# Shaping a minibinder for a Nicrophorus vespilloides protein

The site poses a problem of mixed chemistry: its helices display leucines, valines and isoleucines among charged lysines. A binder has to cover the oily surface while accommodating the charges around it. The target is abnormal long morphology protein 1-like isoform X1 from Nicrophorus vespilloides, possibly just one domain of it.

Target sequence: MSNEMEKGLLYCQEYQESAKRLLSDQIKTLEEENDKMKNVLQKLNLLKDLVVATKKLKDIQCSSDAKACTVEAIGLSVVEKQRKQNNYQAKLKMCIKFYVNINKKLKEEIETWGRELDISKTNVESLKTSKDELKLMEAKVKRYENELHKYEKKYPWLRDSQHNLLNVMHEIDTLNSLQEQKKKLVEELNLFRGLRPDIQEASQQVIQIKKKYEQMKREINN

The starting design is a 65-residue minibinder that meets the site with two helices.

Starting sequence: MSKKKRKVDEAYDEVEALLRRYVRLIDNDDDEDIDELDELLDEISDALDELADRSKEAKEEEEAS

The predicted pose of the binder on its target:
Amino acid sequence: MSNEMEKGLLYCQEYQESAKRLLSDQIKTLEEENDKMKNVLQKLNLLKDLVVATKKLKDIQCSSDAKACTVEAIGLSVVEKQRKQNNYQAKLKMCIKFYVNINKKLKEEIETWGRELDISKTNVESLKTSKDELKLMEAKVKRYENELHKYEKKYPWLRDSQHNLLNVMHEIDTLNSLQEQKKKLVEELNLFRGLRPDIQEASQQVIQIKKKYEQMKREINN
Amino acid sequence: MSKKKRKVDEAYDEVEALLRRYVRLIDNDDDEDIDELDELLDEISDALDELADRSKEAKEEEEAS
Repeated sequence: MSNEMEKGLLYCQEYQESAKRLLSDQIKTLEEENDKMKNVLQKLNLLKDLVVATKKLKDIQCSSDAKACTVEAIGLSVVEKQRKQNNYQAKLKMCIKFYVNINKKLKEEIETWGRELDISKTNVESLKTSKDELKLMEAKVKRYENELHKYEKKYPWLRDSQHNLLNVMHEIDTLNSLQEQKKKLVEELNLFRGLRPDIQEASQQVIQIKKKYEQMKREINN
Repeated sequence: MSKKKRKVDEAYDEVEALLRRYVRLIDNDDDEDIDELDELLDEISDALDELADRSKEAKEEEEAS
């Protein structure tokens, strides 16, 4: 029965690690696309540098030479090509900025999930410690109950007699104290089980991580 | 034709070849070698400077005669 909660928490850890890997792969893909767009933008800037270089053609006199007309026509076609590319350059700059912003948000999500995973691991460790303490106290109560039973067998007249009233009252007080400690621990365990957090909250965390993973998967694939 | 005019024609042919090659490389979207384009741009600039020098020499010779 305690294994089912531990299985749920391990599944939650695996799910978070898988989601972090998927987000990291998407960030890498978007960075690769940005690098491609930056290379295209750099090529378009080189076309601008070529236009500047071809301005030297204006200083060279050639009013009627066929070769000069050919070279000048190519120079003019380069200027026109650069002019037509201006709108495309603006679109590329906008896309690069958009991908940088998306990657920033994805990196923030990975950090948030990392912190939530660390908190979840700490809660699991705290829960295991509380369960171990309860088991230890239960064993202690059983040991004392067995010891009392042994005294009742060894001295059966103490049970039906008041000859050693002080001793009998002491053993009764000891038994009542141990039973009260057991009751308090059971109440504390019931508070954890009934109010929180750890089993129900871990199940809700798994559900929410699944929802977030599927939502991010759909957003990335769009 | 004069020797200097022939040199000008050769410089125009070099500039034309380099410019056409540059435009082809730019039009190739799969070409990611920016260093090759930078090197070609330097060649074009040098070829244009050579054209300007030869054109000036030929013009000075023509005006002197």

All structures and changes in binding described here come from computation, not from experiment. Each candidate carries mutations chosen by a script and is compared with the parent sequence, the best design up to that point.

## Candidate 1

Q: What happens with glutamine in place of Arg20 and glutamate in place of Asp27, both on the binder's first helix?

A: Predicted affinity decreases sharply. In the parent, Arg20 lies against target Ile74 and Asp27 forms a salt bridge with target Lys81. Glutamine is shorter than arginine and may cover the isoleucine less well, but the candidate cannot be placed reliably, so its contacts are unknown.

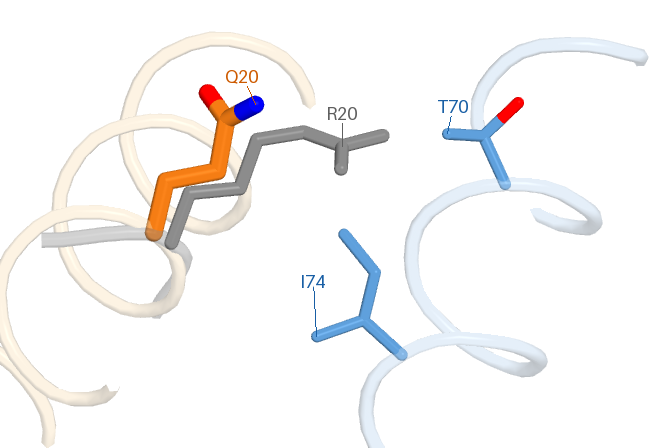
Glutamine (orange) in place of Arg20 (gray), overlaid on the parent's pose near target Thr70 and Ile74 (blue). Here and below, any dashes link polar atoms that lie close in one sampled model; some don't hold up in repeat predictions, and the text doesn't count them.

## Candidate 2

Q: What about valine in place of Arg20, with glutamate in place of Asp31 on the second helix?

A: This is a predicted loss. Valine only grazes target Ile74, and the binder adopts a different pose. Neither acid at position 31 keeps a steady contact. Both replacements for Arg20 shorten it, suggesting that reach matters, though neither is tested alone.

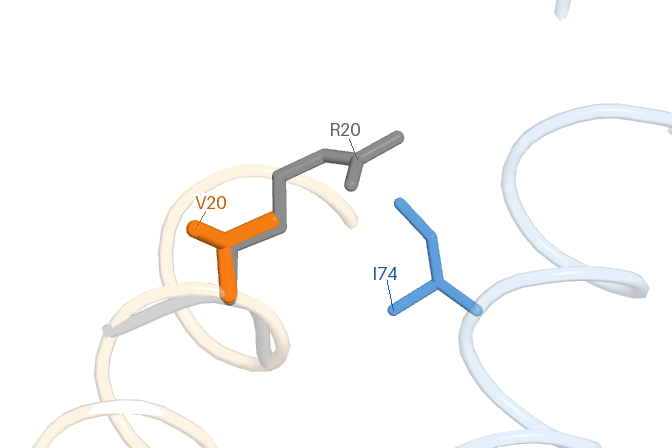
Valine in place of Arg20 beside target Ile74, with the parent overlaid on the new pose.

## Candidate 3

Q: How does the first helix fare with isoleucine in place of Tyr12 and leucine in place of Ile26?

A: The pair is predicted to be very damaging. The parent's Tyr12 nestles among target Cys62, Lys67, Ala68 and Val71, while Ile26 touches target Lys43. Isoleucine probably cannot span the surface that the ring covers, but no trustworthy arrangement emerges to confirm this.

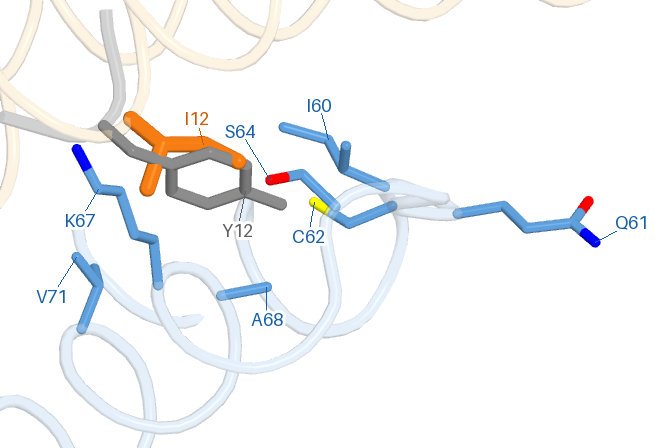
Isoleucine in place of Tyr12, with target Cys62, Lys67, Ala68 and Val71.

## Candidate 4

Q: What follows from asparagine in place of Asp13 and isoleucine in place of Leu41, one on each helix?

A: A large predicted loss follows, and the binder's position becomes uncertain. Asparagine lacks the charge that pairs Asp13 with target Lys67. Leu41 rests against target Asp49 and Leu50, where isoleucine, branching nearer the backbone, may fit less well. Either mutation could be responsible.

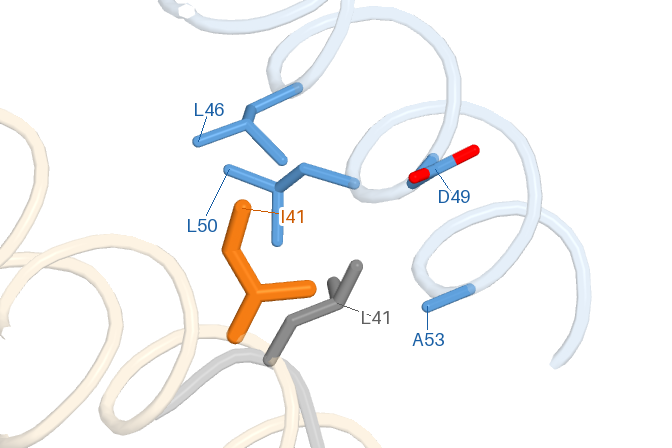
Isoleucine in place of Leu41, with target Leu46, Asp49, Leu50 and Ala53.

## Candidate 5

Q: What is the effect of phenylalanine in place of Leu19 on the first helix and isoleucine in place of Lys59 on the second?

A: Predicted affinity decreases. Leu19 sits between target Leu50 and Ile74, whereas Lys59 only brushes target Gln61. A rigid ring may be too bulky for the leucine's space, although the modelled complex is too uncertain to show it.

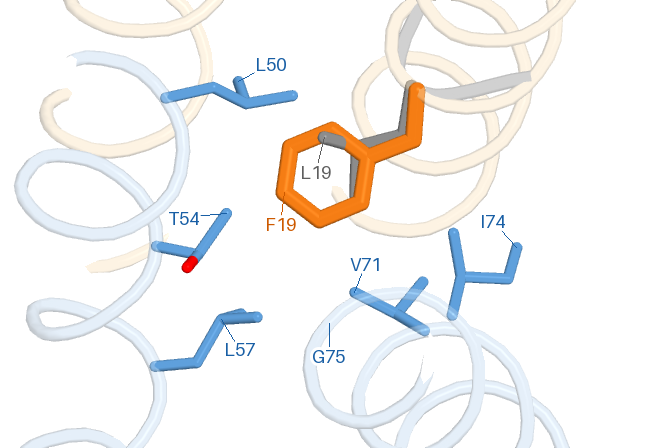
Phenylalanine in place of Leu19, overlaid on the parent's pose near target Leu50 and Ile74.

## Candidate 6

Q: How does the second helix fare with tyrosine in place of Ser45 and isoleucine in place of Leu48?

A: Predicted affinity increases, and both mutations join the parent sequence. Ser45's hydrogen bond to target Lys56 gives way to a ring lying against target Ala53 and Lys56. Ile48 keeps the leucine's contacts with target Ala53 and Leu57 but releases Lys56, and binder Val15 now reaches target Leu57. Broader nonpolar coverage may explain the gain, though the mutations' shares cannot be separated.

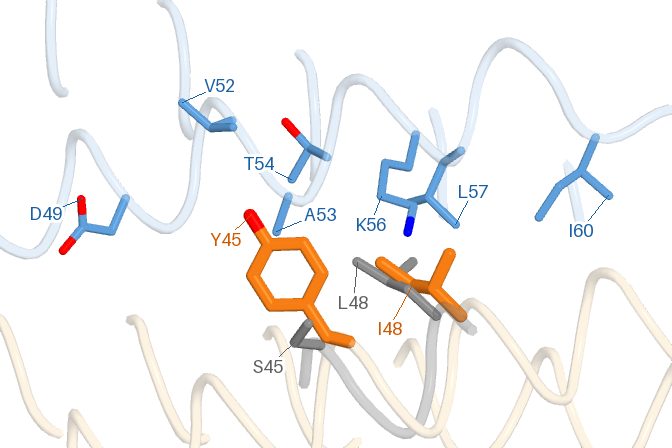
Tyrosine in place of Ser45 and isoleucine in place of Leu48, with target Ala53, Lys56 and Leu57.

## Candidate 7

Q: What happens with aspartate in place of Glu16 on the first helix and asparagine in place of Asp31 on the second?

A: The predicted loss is large, leaving no dependable pose. In the current parent, Glu16 lies along target Thr70 and Ile74, and Asp31 hydrogen-bonds to target Asn39. Aspartate keeps glutamate's charge but is shorter and less favorable in a helix, which may contribute.

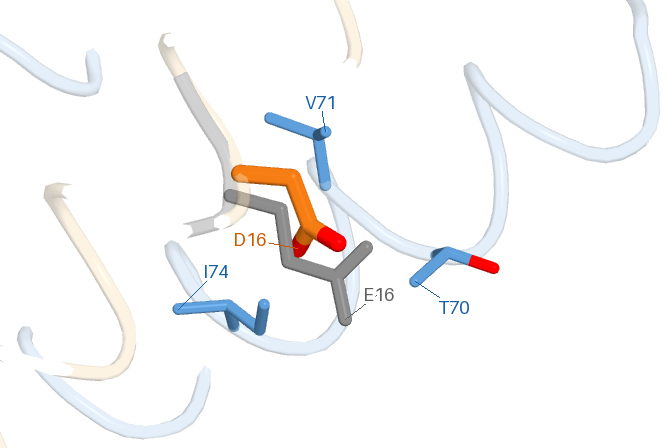
Aspartate in place of Glu16, with target Thr70, Val71 and Ile74.

## Candidate 8

Q: What about leucine in place of Val23 and phenylalanine in place of Ile26, a turn apart on the first helix?

A: Together they are predicted to be advantageous, and both are carried forward. Val23 only skims target Leu50 and Val78, whereas leucine settles against Val78 and Lys81. Phe26 retains contact with target Lys43, adds a backbone hydrogen bond to it, and reaches target Leu47 and Lys81. The larger side chains seem to fill spare room, outweighing contacts lost by binder Val15, Tyr22 and Asp30.

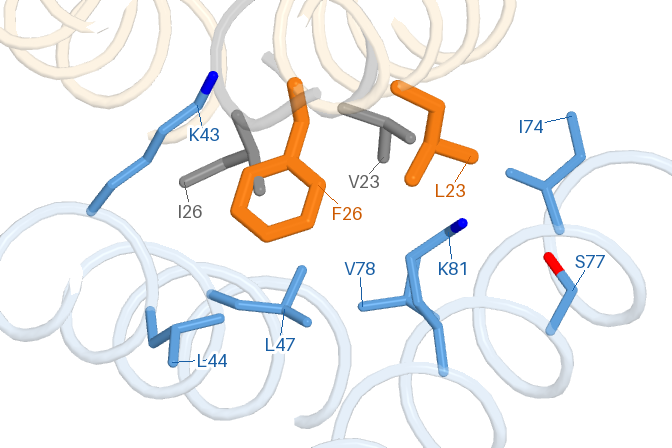
Leucine in place of Val23 and phenylalanine in place of Ile26, with target Lys43, Leu47, Val78 and Lys81.

## Candidate 9

Q: What results from asparagine in place of Asp27 and glutamate in place of Ile48?

A: Predicted affinity decreases. The salt bridge from position 27 to target Lys81 becomes a hydrogen bond. Glu48 touches target Lys56 but also sets a charge against nonpolar Ala53 and Leu57, where shedding water is probably costly. Binder Asp9 and Val15 gain contacts, while binder Ile44 loses target Leu50.

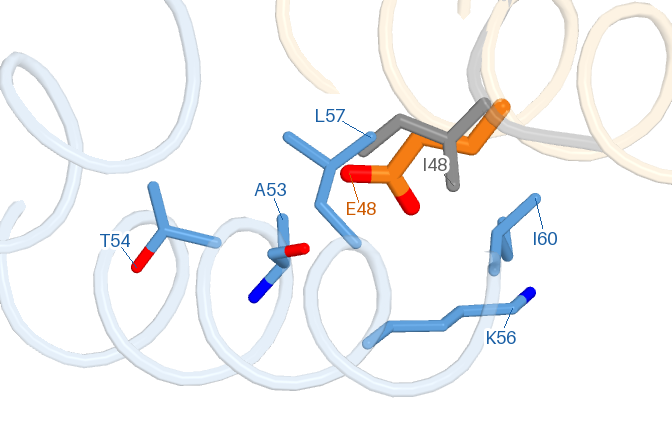
Glutamate in place of Ile48, with target Ala53, Lys56 and Leu57.

## Candidate 10

Q: What is the effect of tryptophan in place of Leu19, with serine in place of Asp38 on the second helix?

A: This is predicted to be highly damaging. Tryptophan keeps target Leu50 and Ile74 and extends to Ala53, Thr54, Leu57, Val71 and Gly75, while position 38 stays marginal beside target Leu46. The added contacts do not explain a loss. Binder Ile48 does lose target Leu57, however, and crowding would fit the phenylalanine result at position 19 too.

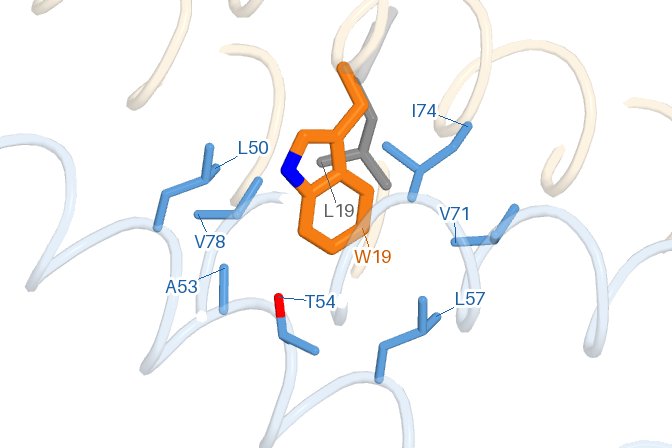
Tryptophan in place of Leu19, with target Leu50, Leu57, Val71 and Ile74.

## Candidate 11

Q: How does the binder respond to alanine in place of Phe26 and, on the second helix, leucine in place of Ile34?

A: It shows a predicted loss. Alanine gives up target Leu47 and Lys81 and scarcely reaches Lys43. Leu34 keeps target Gln42 and Lys43 and adds Asn39, and binder Asp30, Asp31 and Ile48 gain contacts. These apparently fail to make up for the missing ring.

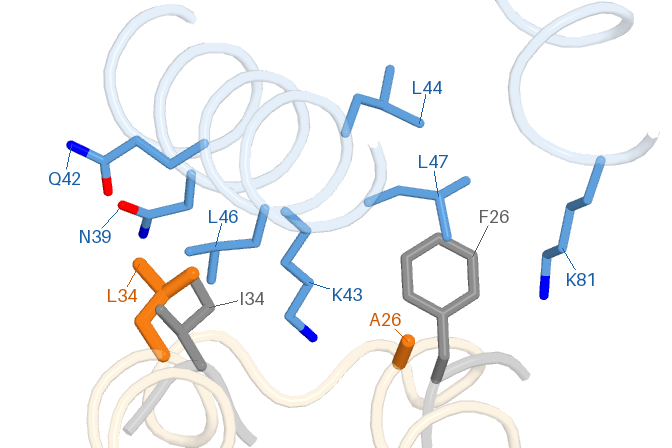
Alanine in place of Phe26 and leucine in place of Ile34, with target Asn39, Gln42, Lys43, Leu47 and Lys81.

## Candidate 12

Q: What happens with serine in place of Asp31 and glutamate in place of Ile48?

A: Predicted affinity decreases. Position 31, without a steady partner in the parent, gains a backbone hydrogen bond to target Lys43. Glu48 again meets target Ala53 and Leu57, and binder Ile44 again loses target Leu50. With binder Asp27 intact this time, the case against a charge at position 48 strengthens.

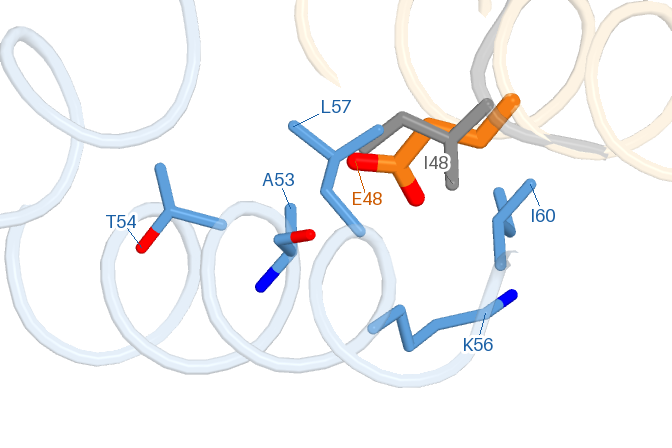
Glutamate in place of Ile48, beside target Ala53, Thr54 and Leu57.

## Candidate 13

Q: What about lysine in place of Asp49 and valine in place of Ala52, both on the second helix?

A: The outcome is a large predicted loss, with no reliable placement of the binder. The parent's Asp49 forms a salt bridge with target Lys56, so lysine could turn attraction into repulsion. Ala52 sits against target Ile60, where valine may be too bulky.

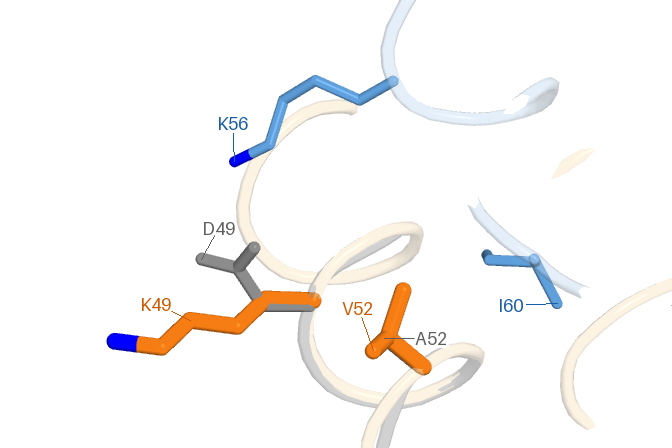
Lysine in place of Asp49 and valine in place of Ala52, overlaid on the parent's pose near target Lys56 and Ile60.

## Candidate 14

Q: What results from phenylalanine in place of Tyr22 on the first helix and asparagine in place of Ile34 on the second?

A: The pair brings a predicted gain and enters the parent sequence. Without its hydroxyl, the ring loses a hydrogen bond to the backbone of target Leu46, but it now lies against Leu46 and Leu47 as well as Leu50. Asn34 preserves contact with target Gln42 and Lys43 and hydrogen-bonds to the backbone of Asn39. Each plausibly suits its surroundings better, one oily and the other polar.

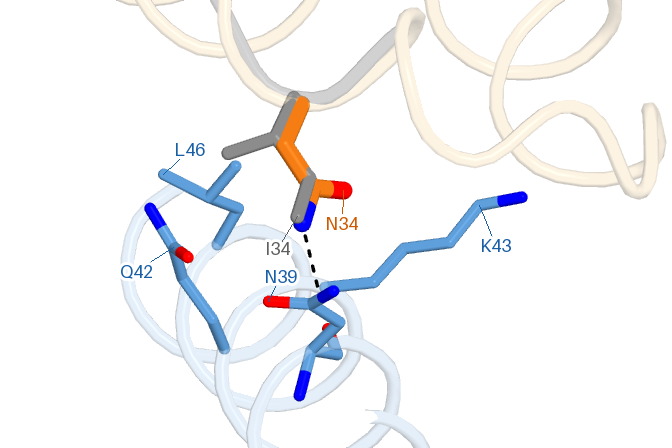
Asparagine in place of Ile34, with target Asn39, Gln42, Lys43 and Leu46.

## Candidate 15

Q: What is the effect of glutamate in place of Asp27, with glutamine in place of Asp30 in the binder's loop?

A: The pair is predicted to be tolerated, with essentially no change, so the parent stays. Glutamate maintains the salt bridge to target Lys81, and neither residue at position 30 has a lasting contact. This hints that losing Arg20 is the problem in candidate 1, although the parents differ.

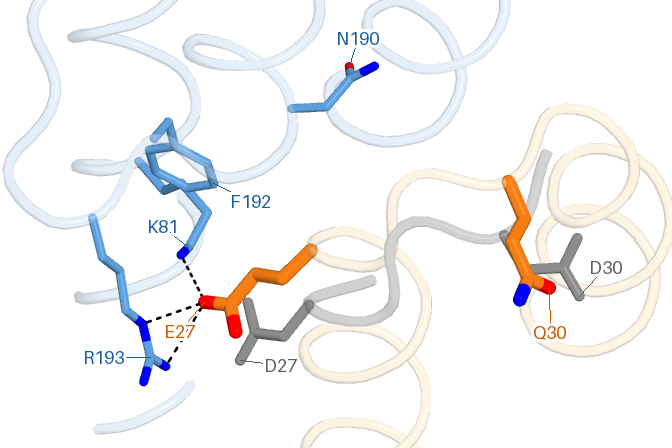
Glutamate in place of Asp27 and glutamine in place of Asp30, with target Lys81, Asn190, Phe192 and Arg193.

## Candidate 16

Q: How does the binder respond to methionine in place of Phe22 and phenylalanine in place of Ile48?

A: Predicted affinity decreases steeply. Met22 touches target Lys43 and Leu47 but leaves Leu46 and Leu50, while Phe48 keeps target Ala53 and Leu57 but loses Lys56. The binder shifts, gaining some contacts but loosening the hold of its Asp9, Tyr12 and Asp13 around target Lys67 and Ala68. Either change of shape could drive the shift.

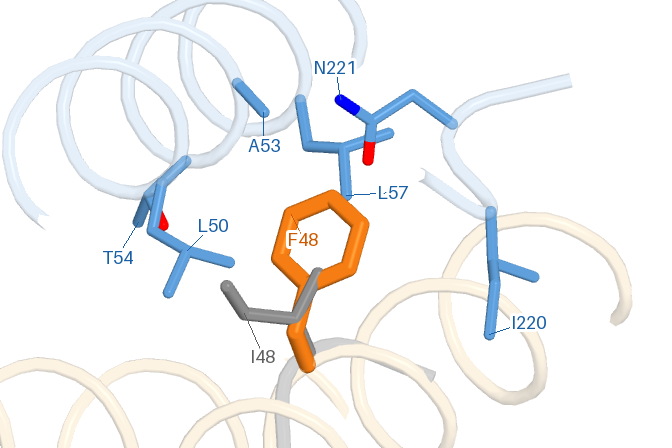
Phenylalanine in place of Ile48 near target Ala53 and Leu57, with the parent overlaid on the new pose.

## What the predictions favor

The best design is candidate 14, with a confidently modelled interface and a large predicted gain over the start. Its new residues are Phe22, Leu23, Phe26, Asn34, Tyr45 and Ile48.

Final sequence: MSKKKRKVDEAYDEVEALLRRFLRLFDNDDDEDNDELDELLDEIYDAIDELADRSKEAKEEEEAS

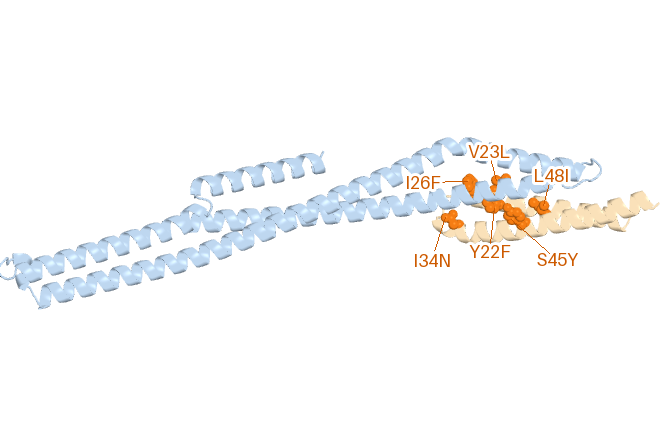
The final complex, with the target pale blue, the binder pale orange and side chains that differ from the start as orange spheres.

Because mutations come in pairs, preferences at single positions are inferences. The predictions favor a nonpolar core of well-matched sizes: binder Phe22 against target Leu46, Leu47 and Leu50, and binder Leu23 and Phe26 covering target Val78, Leu47 and nearby lysines. On the second helix they favor Tyr45 and Ile48 over target Ala53, Lys56 and Leu57. The binder's original Tyr12, Leu19 and Leu41 appear worth keeping, as do its long Glu16 and Arg20 beside target Ile74.

Around that core, the predictions favor acids at binder positions 13, 27 and 49, facing target Lys67, Lys81 and Lys56 respectively, and a polar residue at 34 that can hydrogen-bond to the target backbone. They disfavor neutralizing or reversing those acids, removing the rings at 12, 22 or 26, enlarging Leu19 to an aromatic residue, and placing a negative charge or a bulky ring at 48.